# Shaping a nanobody loop against ribosomal protein uL13

An exposed strand offers a binder backbone hydrogen bonds, but water offers them too. To earn its place, a loop must line up with those polar groups while fitting its side chains against the surface around them. That is the problem posed by this site on bacterial uL13, a protein of the large ribosomal subunit, where a strand lies beside a helix. Every structure and binding outcome described here is a computed prediction, not a measurement.

Target sequence: MAKIERAHHVLDATGQAPGRLASQIAHLLIGKHKVTFLPNVDAGDSVEVVNASKVKISGQKLEQKAYYHHTGAPGGLRTKMLSTAMVEDPTQVITRAVSRMLPKNSHRTPRLKRLTVKA

Starting nanobody: QVQLVESGGGVVQPGRSLRLSCAASGSISSLKTMGWYRQAPGKQRELVASIEIDDGDTNYADSVKGRFTISRDNSKNTMYLQMNSLKPEDTAVYYCYAKTKYTIFLGINRRTYYWGQGTQVTVSS

Predicted starting complex, target first:
């Protein structure tokens, strides 16, 4: 039986590209940084990100990238630009990026619950 | 990885003393601060005391100043909390914690916190 000990990591998002930051966050949430890592055991750590509003986004991405979501109503697909998302809630830019990098298995939701992102 | 193991909790009468211990193992050279938090039922976890590894500077919550003393034995990598003149208000689960120095890991500034499992302290007649 393995003991599950979880550390807490605080990462400073200042000047970091969202994708690079998200890959490191996902690595920590999955637990791949641990020598005891086993793919069927959720031994990942918790992660807190600070200064999420200070991530570095290239000018082209800020003007070009769009996010899509459904409202649940017929014809409910909506589009949001990265520039708008950064103004409204920059923490969701990072959270969404991390969510897309996590394996789609029973550990995904517990891993996301261990992530806290602050502006 | 750092592992922290607390011991020394128990049930004592008001006015008595307890000594808590926290043994640290693993990658302990990266640690900056060690200390104790406590959490009473229905309350948020609060800082009790901390000690800086490099210079031995201590900090205490106002509620425990003059009654609690934090110390560290460098040769055993063990931290202690001497709790004197215990009051019923001191009843809580006491958690050892350790905080690392800031490091740059893969270009990202990172600090890591480790927690023990907790040890119960109950002050009652």
């Amino acid at each position: 039986m393995a003991k599950i000990e979880r550390a807490h990591h605080v990462l400073d998002a200042t000047g970091q590209a969202p994708g690079r930051l998200a890959s490191q966050i996902a690595h920590l949430l999955i637990g791949k940084h641990k020598v005891t890592f086993l793919p069927n055991v959720d031994a990942g750590d918790s992660v807190e990100v600070v200064n999420a509003s200070k991530v570095k986004i290239s000018g082209q991405k800020l003007e070009q990238k769009a996010y899509y979501h459904h409202t649940g109503a017929p014809g409910g697909l909506r589009t949001k630009m990265l520039s708008t998302a950064m103004v409204e809630d920059p923490t969701q830019v990072i959270t969404r990026a991390v969510s897309r990098m996590l394996p789609k298995n029973s550990h995904r939701t517990p891993r996301l619950k261990r992530l806290t992102v602050k502006a | 990885q750092v592992q922290l193991v607390e011991s020394g909790g128990g049930v004592v009468q008001p006015g008595r003393s307890l000594r808590l211990s926290c043994a640290a193992s693993g990658s302990i050279s990266s640690l900056k601060t060690m200390g104790w938090y406590r959490q009473a039922p229905g309350k948020q976890r609060e800082l009790v005391a901390s000690i800086e590894i490099d210079d031995g500077d201590t900090n205490y919550a106002d509620s425990v100043k003059g009654r609690f003393t934090i110390s560290r034995d460098n040769s055993k990598n063990t931290m202690y909390l001497q709790m004197n003149s215990l009051k019923p208000e001191d009843t809580a689960v006491y958690y050892c914690y350790a905080k690392t120095k800031y490091t740059i890991f893969l270009g990202i500034n990172r600090r890591t916190y480790y927690w023990g499992q907790g040890t119960q302290v109950t002050v009652s007649s």

Residues are numbered sequentially along each chain, without an antibody numbering scheme.

The nanobody binds mainly through its CDR3 loop. Its Asn109, Arg111 and Tyr113 pair backbone to backbone with the target's Asp12, Val10 and His8, while its Ile108 reaches between that strand and the helix bearing Leu21 and Gln24. Each candidate modifies the baseline, the best design so far, and is compared with it. Substitutions are always in the nanobody, and in CDR3 unless noted.

## 1. Phe105Asn and Arg110Asp

Phe105 only grazes the target's Gln24, while Arg110 lies against its His9 and Leu11. The pair brings a large predicted loss, and no reliable binding pose emerges. A short carboxylate may be a poor neighbour for the nonpolar Leu11, although Asn105 could also be responsible.

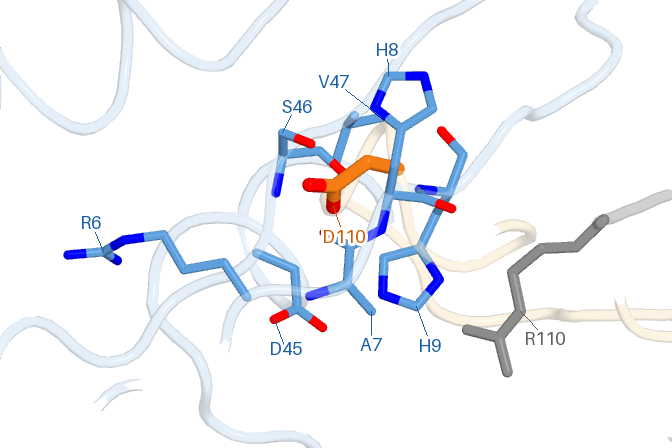
Arg110Asp, overlaid on the earlier pose near target His8, His9 and Asp45, with the old side chain gray, the new one orange and target residues blue. Each close-up shows one of several predicted models, with close polar atoms joined by dashes; the description keeps to bonds found in a majority of the models.

## 2. Ile108Val and Arg111Trp

Ile108 nestles among the target's Leu11, Gln16, Leu21 and Gln24, and Arg111 shares a backbone hydrogen bond with its Val10. Predicted affinity falls sharply, leaving the arrangement of the complex uncertain. Valine, one carbon shorter, may underfill the space between strand and helix, or the bulky indole may disturb strand pairing.

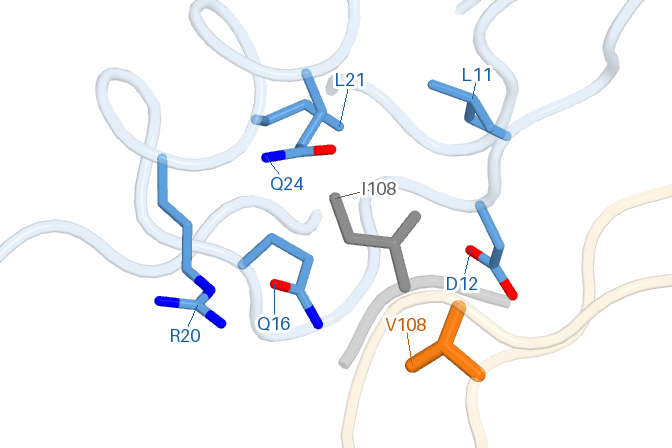
Ile108Val, overlaid on the earlier pose among target Leu11, Gln16, Leu21 and Gln24.

## 3. Asp55Thr and Arg110Ile

Asp55, in CDR2, has no consistent target contact, and Arg110 rests on the target's His9 and Leu11. The result is a predicted gain, so both substitutions enter the baseline.

Ile110 keeps the same partners, and Thr55 stays off the interface. Isoleucine plausibly covers Leu11 without bringing a charge along, and its β-branched shape favors an extended backbone. An indirect contribution from Thr55 remains possible.

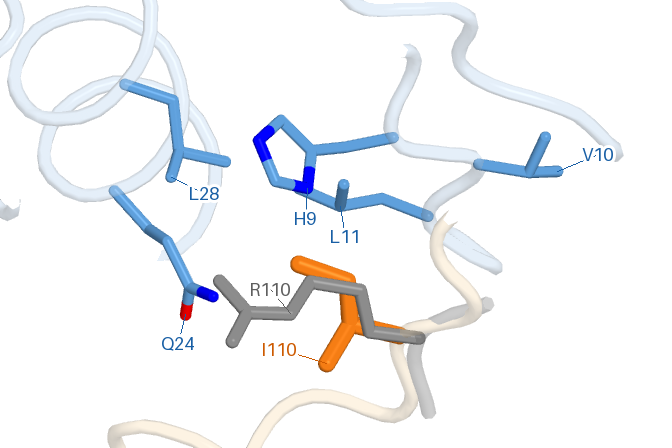
Arg110Ile with target His9, Val10, Leu11, Gln24 and Leu28.

## 4. Phe105Trp, Gly107Ala and Tyr113Thr

Phe105 now brushes the target's Gln24 and His27, and the backbone of Gly107 hydrogen-bonds to its Gln16. Tyr113 pairs with the target's His8 and covers His8 and Val10. Together the changes give a large predicted loss, with no dependable pose. Glycine can adopt backbone angles that strain other residues, so even a methyl might distort the loop, but any of the three could be at fault.

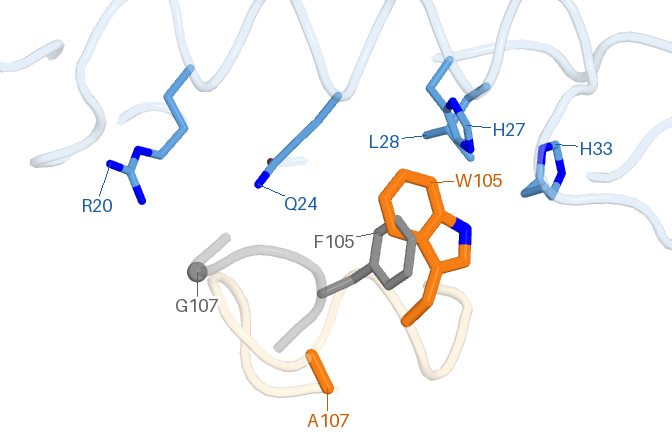
Phe105Trp and Gly107Ala with target Arg20, Gln24 and His27.

## 5. Phe105Leu and Gly107Thr

The light touch of Phe105 on the target's Gln24 and His27 is again in play, along with the bond from Gly107 to its Gln16. Predicted affinity drops steeply, and the nanobody cannot be placed with confidence. Replacing Gly107 is common to this candidate and the previous one, which suggests that the loop needs glycine here. Both also change position 105, however.

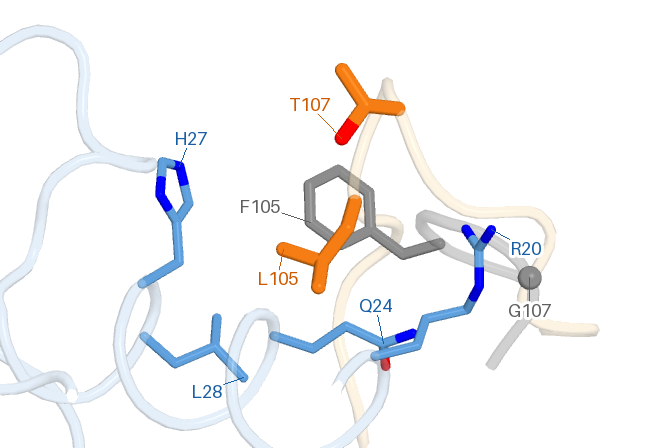
Phe105Leu and Gly107Thr with target Arg20, Gln24, His27 and Leu28.

## 6. Phe105Arg and Ile110Leu

Phe105 sits at the fringe of the target's Gln24 and His27, while Ile110 presses on its His9 and Leu11. A large predicted loss follows, without a trustworthy pose. Leucine is as nonpolar as isoleucine but branches farther from the backbone, so shape may matter at 110. Alternatively, Arg105 may be unwelcome near a helix that already carries Arg20.

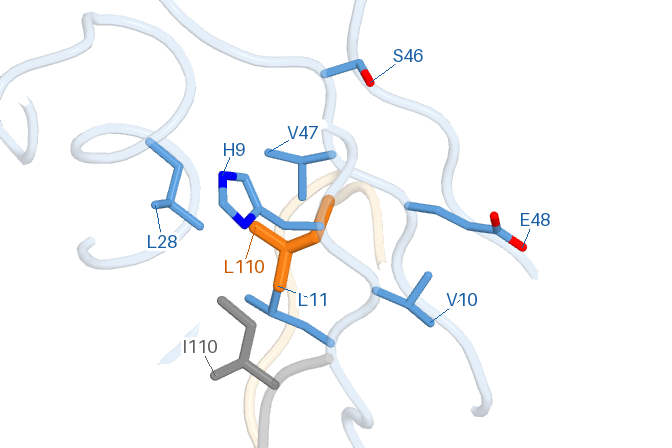
Ile110Leu, overlaid on the earlier pose near target His9, Val10, Leu11 and Leu28.

## 7. Asn109Asp and Arg111Tyr

Asn109 and Arg111 form backbone hydrogen bonds with the target's Asp12 and Val10, respectively. Predicted affinity falls a long way, and no clear binding mode remains. Asp109 would put a negative charge close to Asp12, where repulsion is plausible. This is also the second steep loss involving an aromatic ring at 111, though neither was tested alone.

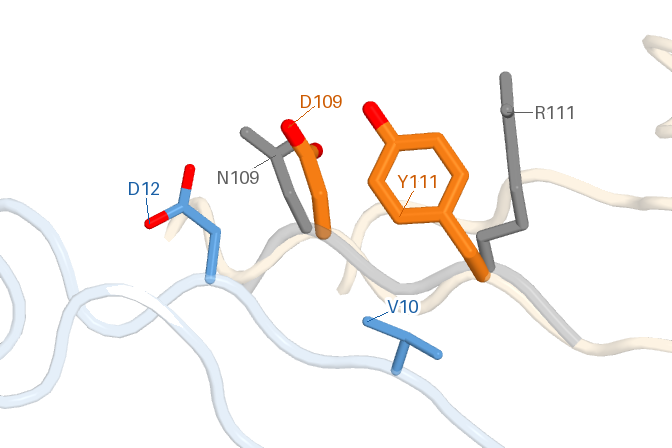
Asn109Asp and Arg111Tyr with target Val10 and Asp12.

## 8. Phe105Tyr, Leu106Val and Tyr113Met

Phe105 skims the target's Gln24 and His27, Leu106 makes a backbone hydrogen bond to its Arg20, and Tyr113 pairs with His8 and covers Val10. The combination produces a large predicted loss and an unresolved pose. Branching next to the backbone at 106 might reshape the loop, but no contacts are available to separate the three changes.

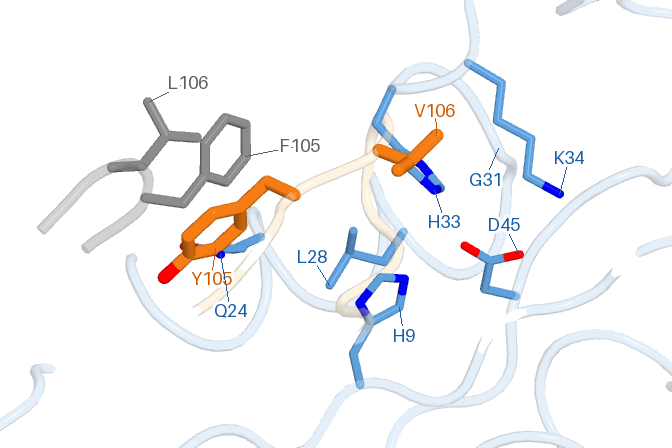
Phe105Tyr and Leu106Val, overlaid on the earlier pose near target Gln24, Leu28 and His33.

## 9. Phe105Ile and Arg111Lys

Phe105 has only glancing contact with the target's Gln24 and His27, and Arg111 meets its Val10 through the backbone. Here predicted affinity rises, and both substitutions are carried forward.

Lys111 keeps the backbone bond and adds packing against Val10, probably through its flexible methylene chain. Ile105 just reaches Gln24, so any benefit there more likely concerns loop shape.

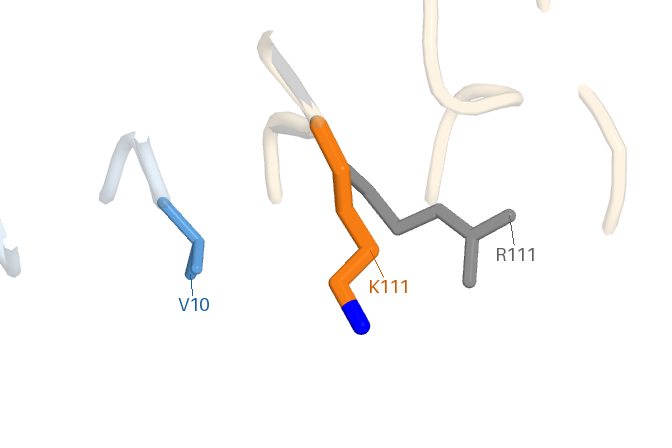
Arg111Lys with target Val10.

## 10. Thr103Leu and Ile104Arg

Neither Thr103 nor Ile104 touches the target consistently. The candidate delivers a predicted gain and becomes the baseline. Leu103 and Arg104 also lack stable contacts, so the interface does not explain the improvement. An effect on loop conformation is one possibility.

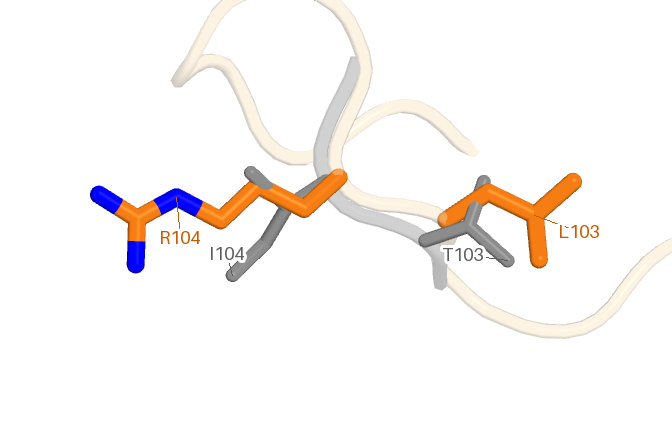
Thr103Leu and Ile104Arg, with no target residue near enough to draw.

## 11. Ile108Trp and Thr112Ser

Ile108 fills the space bounded by the target's Leu11, Gln16, Leu21 and Gln24. Thr112 both hydrogen-bonds to its His9 and leans on it. The predicted loss is large, with no convincing pose. Tryptophan may be too big for that space, while serine keeps a hydroxyl but gives up the methyl and the strand preference of threonine.

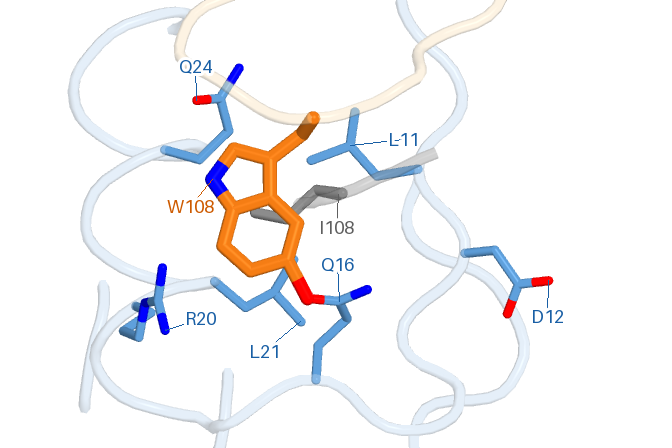
Ile108Trp among target Leu11, Gln16, Arg20, Leu21 and Gln24.

## 12. Tyr102Trp, Leu106His and Lys111Gln

Tyr102 lightly touches the target's Val10, Asp12 and Val50, and Leu106 now only brushes its Arg20 and Gln24. Lys111 bonds to and rests on Val10. Predicted affinity rises, and all three changes join the baseline.

Trp102 settles onto Val10 and Asp12, and His106 hydrogen-bonds to Gln24. Gln111 keeps the backbone bond but gives up the packing, while the nanobody's framework residue Gln117 gains contact with the target's Lys3. The broader ring may take over covering Val10, though the credit cannot be divided.

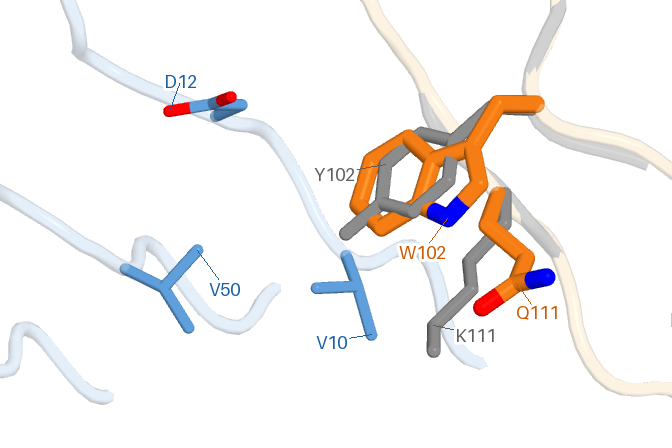
Tyr102Trp and Lys111Gln with target Val10, Asp12 and Val50.

## 13. His106Tyr and Asn109Pro

His106 hydrogen-bonds to the target's Gln24, and Asn109 pairs with the backbone of its Asp12. Predicted affinity is essentially unchanged, so the baseline stands.

Tyr106 loses its predecessor's bond and only grazes Arg20 and Gln24. Pro109 packs against Asp12 and keeps the backbone bond, evidently through its carbonyl, since proline has no amide hydrogen. The changes may offset each other, or both may matter little.

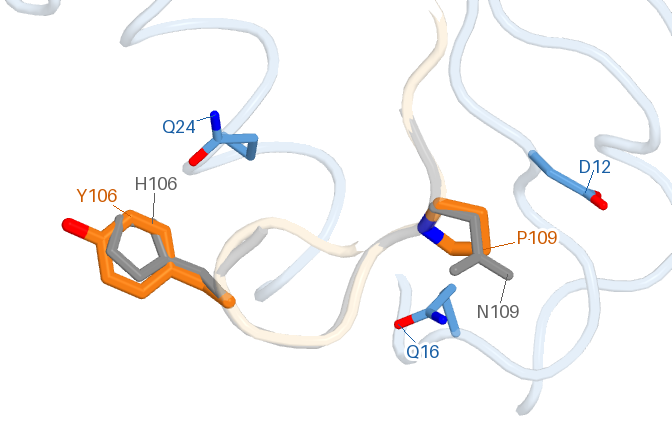
His106Tyr and Asn109Pro with target Asp12, Gln16 and Gln24.

## 14. Ile105Val and Tyr113Met

Ile105 has no persistent target contact at this stage, whereas Tyr113 pairs with the target's His8 and covers His8 and Val10. There is no clear predicted gain or loss, and neither change is kept.

Val105 brushes Gln24, and Met113 retains the backbone bond without the packing. The ring therefore seems dispensable here, which makes Met113 a less likely sole cause of the loss in candidate 8.

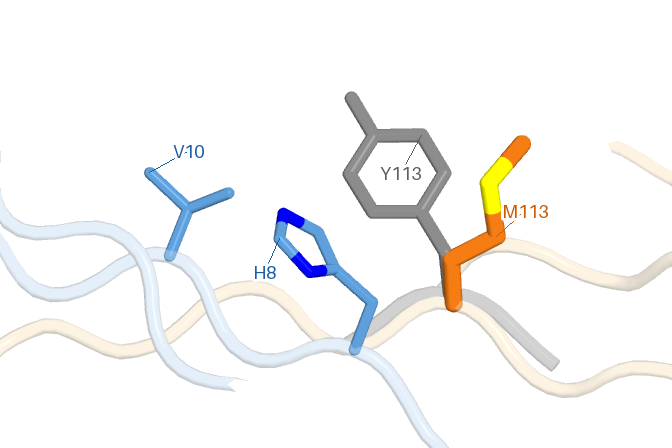
Tyr113Met with target His8 and Val10.

## 15. Arg104Ser and Tyr113Phe

Arg104 now makes faint contact with the target's Gln16, and Tyr113 still lies across its His8 and Val10. Predicted affinity holds about level, leaving the baseline in place. Ser104 has no regular contact, and Phe113 reproduces the tyrosine's backbone bond and packing. Neither the charge at 104 nor the hydroxyl at 113 appears essential.

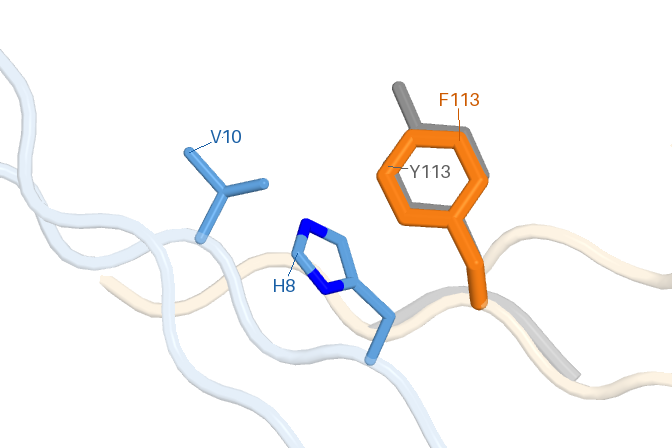
Tyr113Phe with target His8 and Val10.

## 16. Ile108Tyr and Asn109Leu

Ile108 contacts the target's Leu11, Gln16, Arg20, Leu21 and Gln24, and Asn109 pairs with its Asp12. The outcome is a predicted loss, and the candidate is set aside.

Tyr108 gains a hydrogen bond to the backbone of Arg20 but loses Leu11, and the nanobody's Ile110 no longer packs against Gln24. Leu109 keeps the backbone pairing. The larger ring may loosen the nonpolar fit by more than its new bond repays, though Leu109 could contribute.

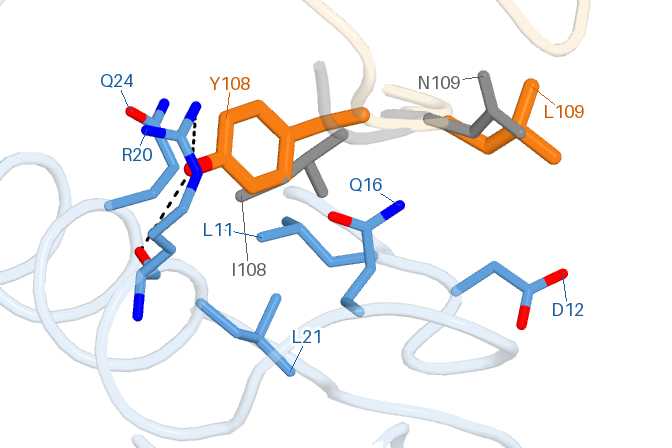
Ile108Tyr and Asn109Leu with target Leu11, Asp12, Arg20, Leu21 and Gln24.

## The resulting design

Candidate 12 is the best overall, with a confidently modelled interface and a large predicted gain over the start. It carries Asp55Thr, Tyr102Trp, Thr103Leu, Ile104Arg, Phe105Ile, Leu106His, Arg110Ile and Arg111Gln.

Final nanobody: QVQLVESGGGVVQPGRSLRLSCAASGSISSLKTMGWYRQAPGKQRELVASIEIDTGDTNYADSVKGRFTISRDNSKNTMYLQMNSLKPEDTAVYYCYAKTKWLRIHGINIQTYYWGQGTQVTVSS

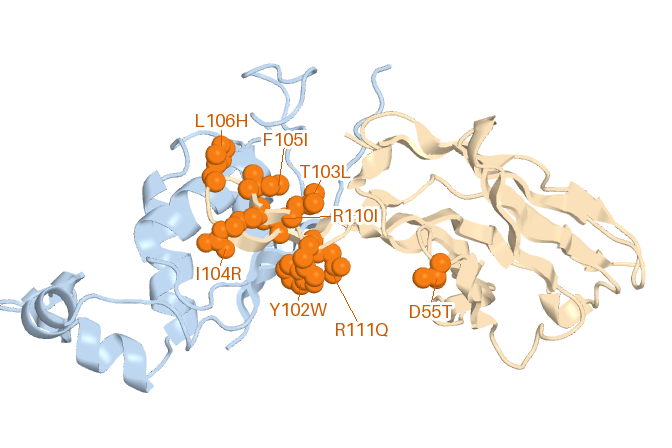
The final complex, with the target pale blue, the nanobody pale orange and side chains that differ from the start shown as orange spheres.

## What this target wants from a binder

The predictions favor an extended CDR3 whose positions 109, 111 and 113 pair with the backbone of the target's Asp12, Val10 and His8. These positions allow some variety: asparagine or proline at 109, lysine or glutamine at 111, and tyrosine, phenylalanine or methionine at 113.

Between strand and helix, the predictions favor compact, nonpolar isoleucines at 108 and 110, both against the target's Leu11 and Gln24. The best design also keeps Gly107 bonded to the target's Gln16 and Thr112 bonded to its His9. It adds a broad ring at 102 over Val10 and a hydrogen-bonding histidine at 106 beside Gln24. Nearby, position 105 accepts isoleucine or valine.

Changes to avoid are replacing Gly107, shrinking or enlarging Ile108, placing aspartate at 109 or 110, and putting an aromatic ring at 111. Each accompanies a predicted loss, but always alongside another substitution, so these cautions rest on patterns rather than isolated tests.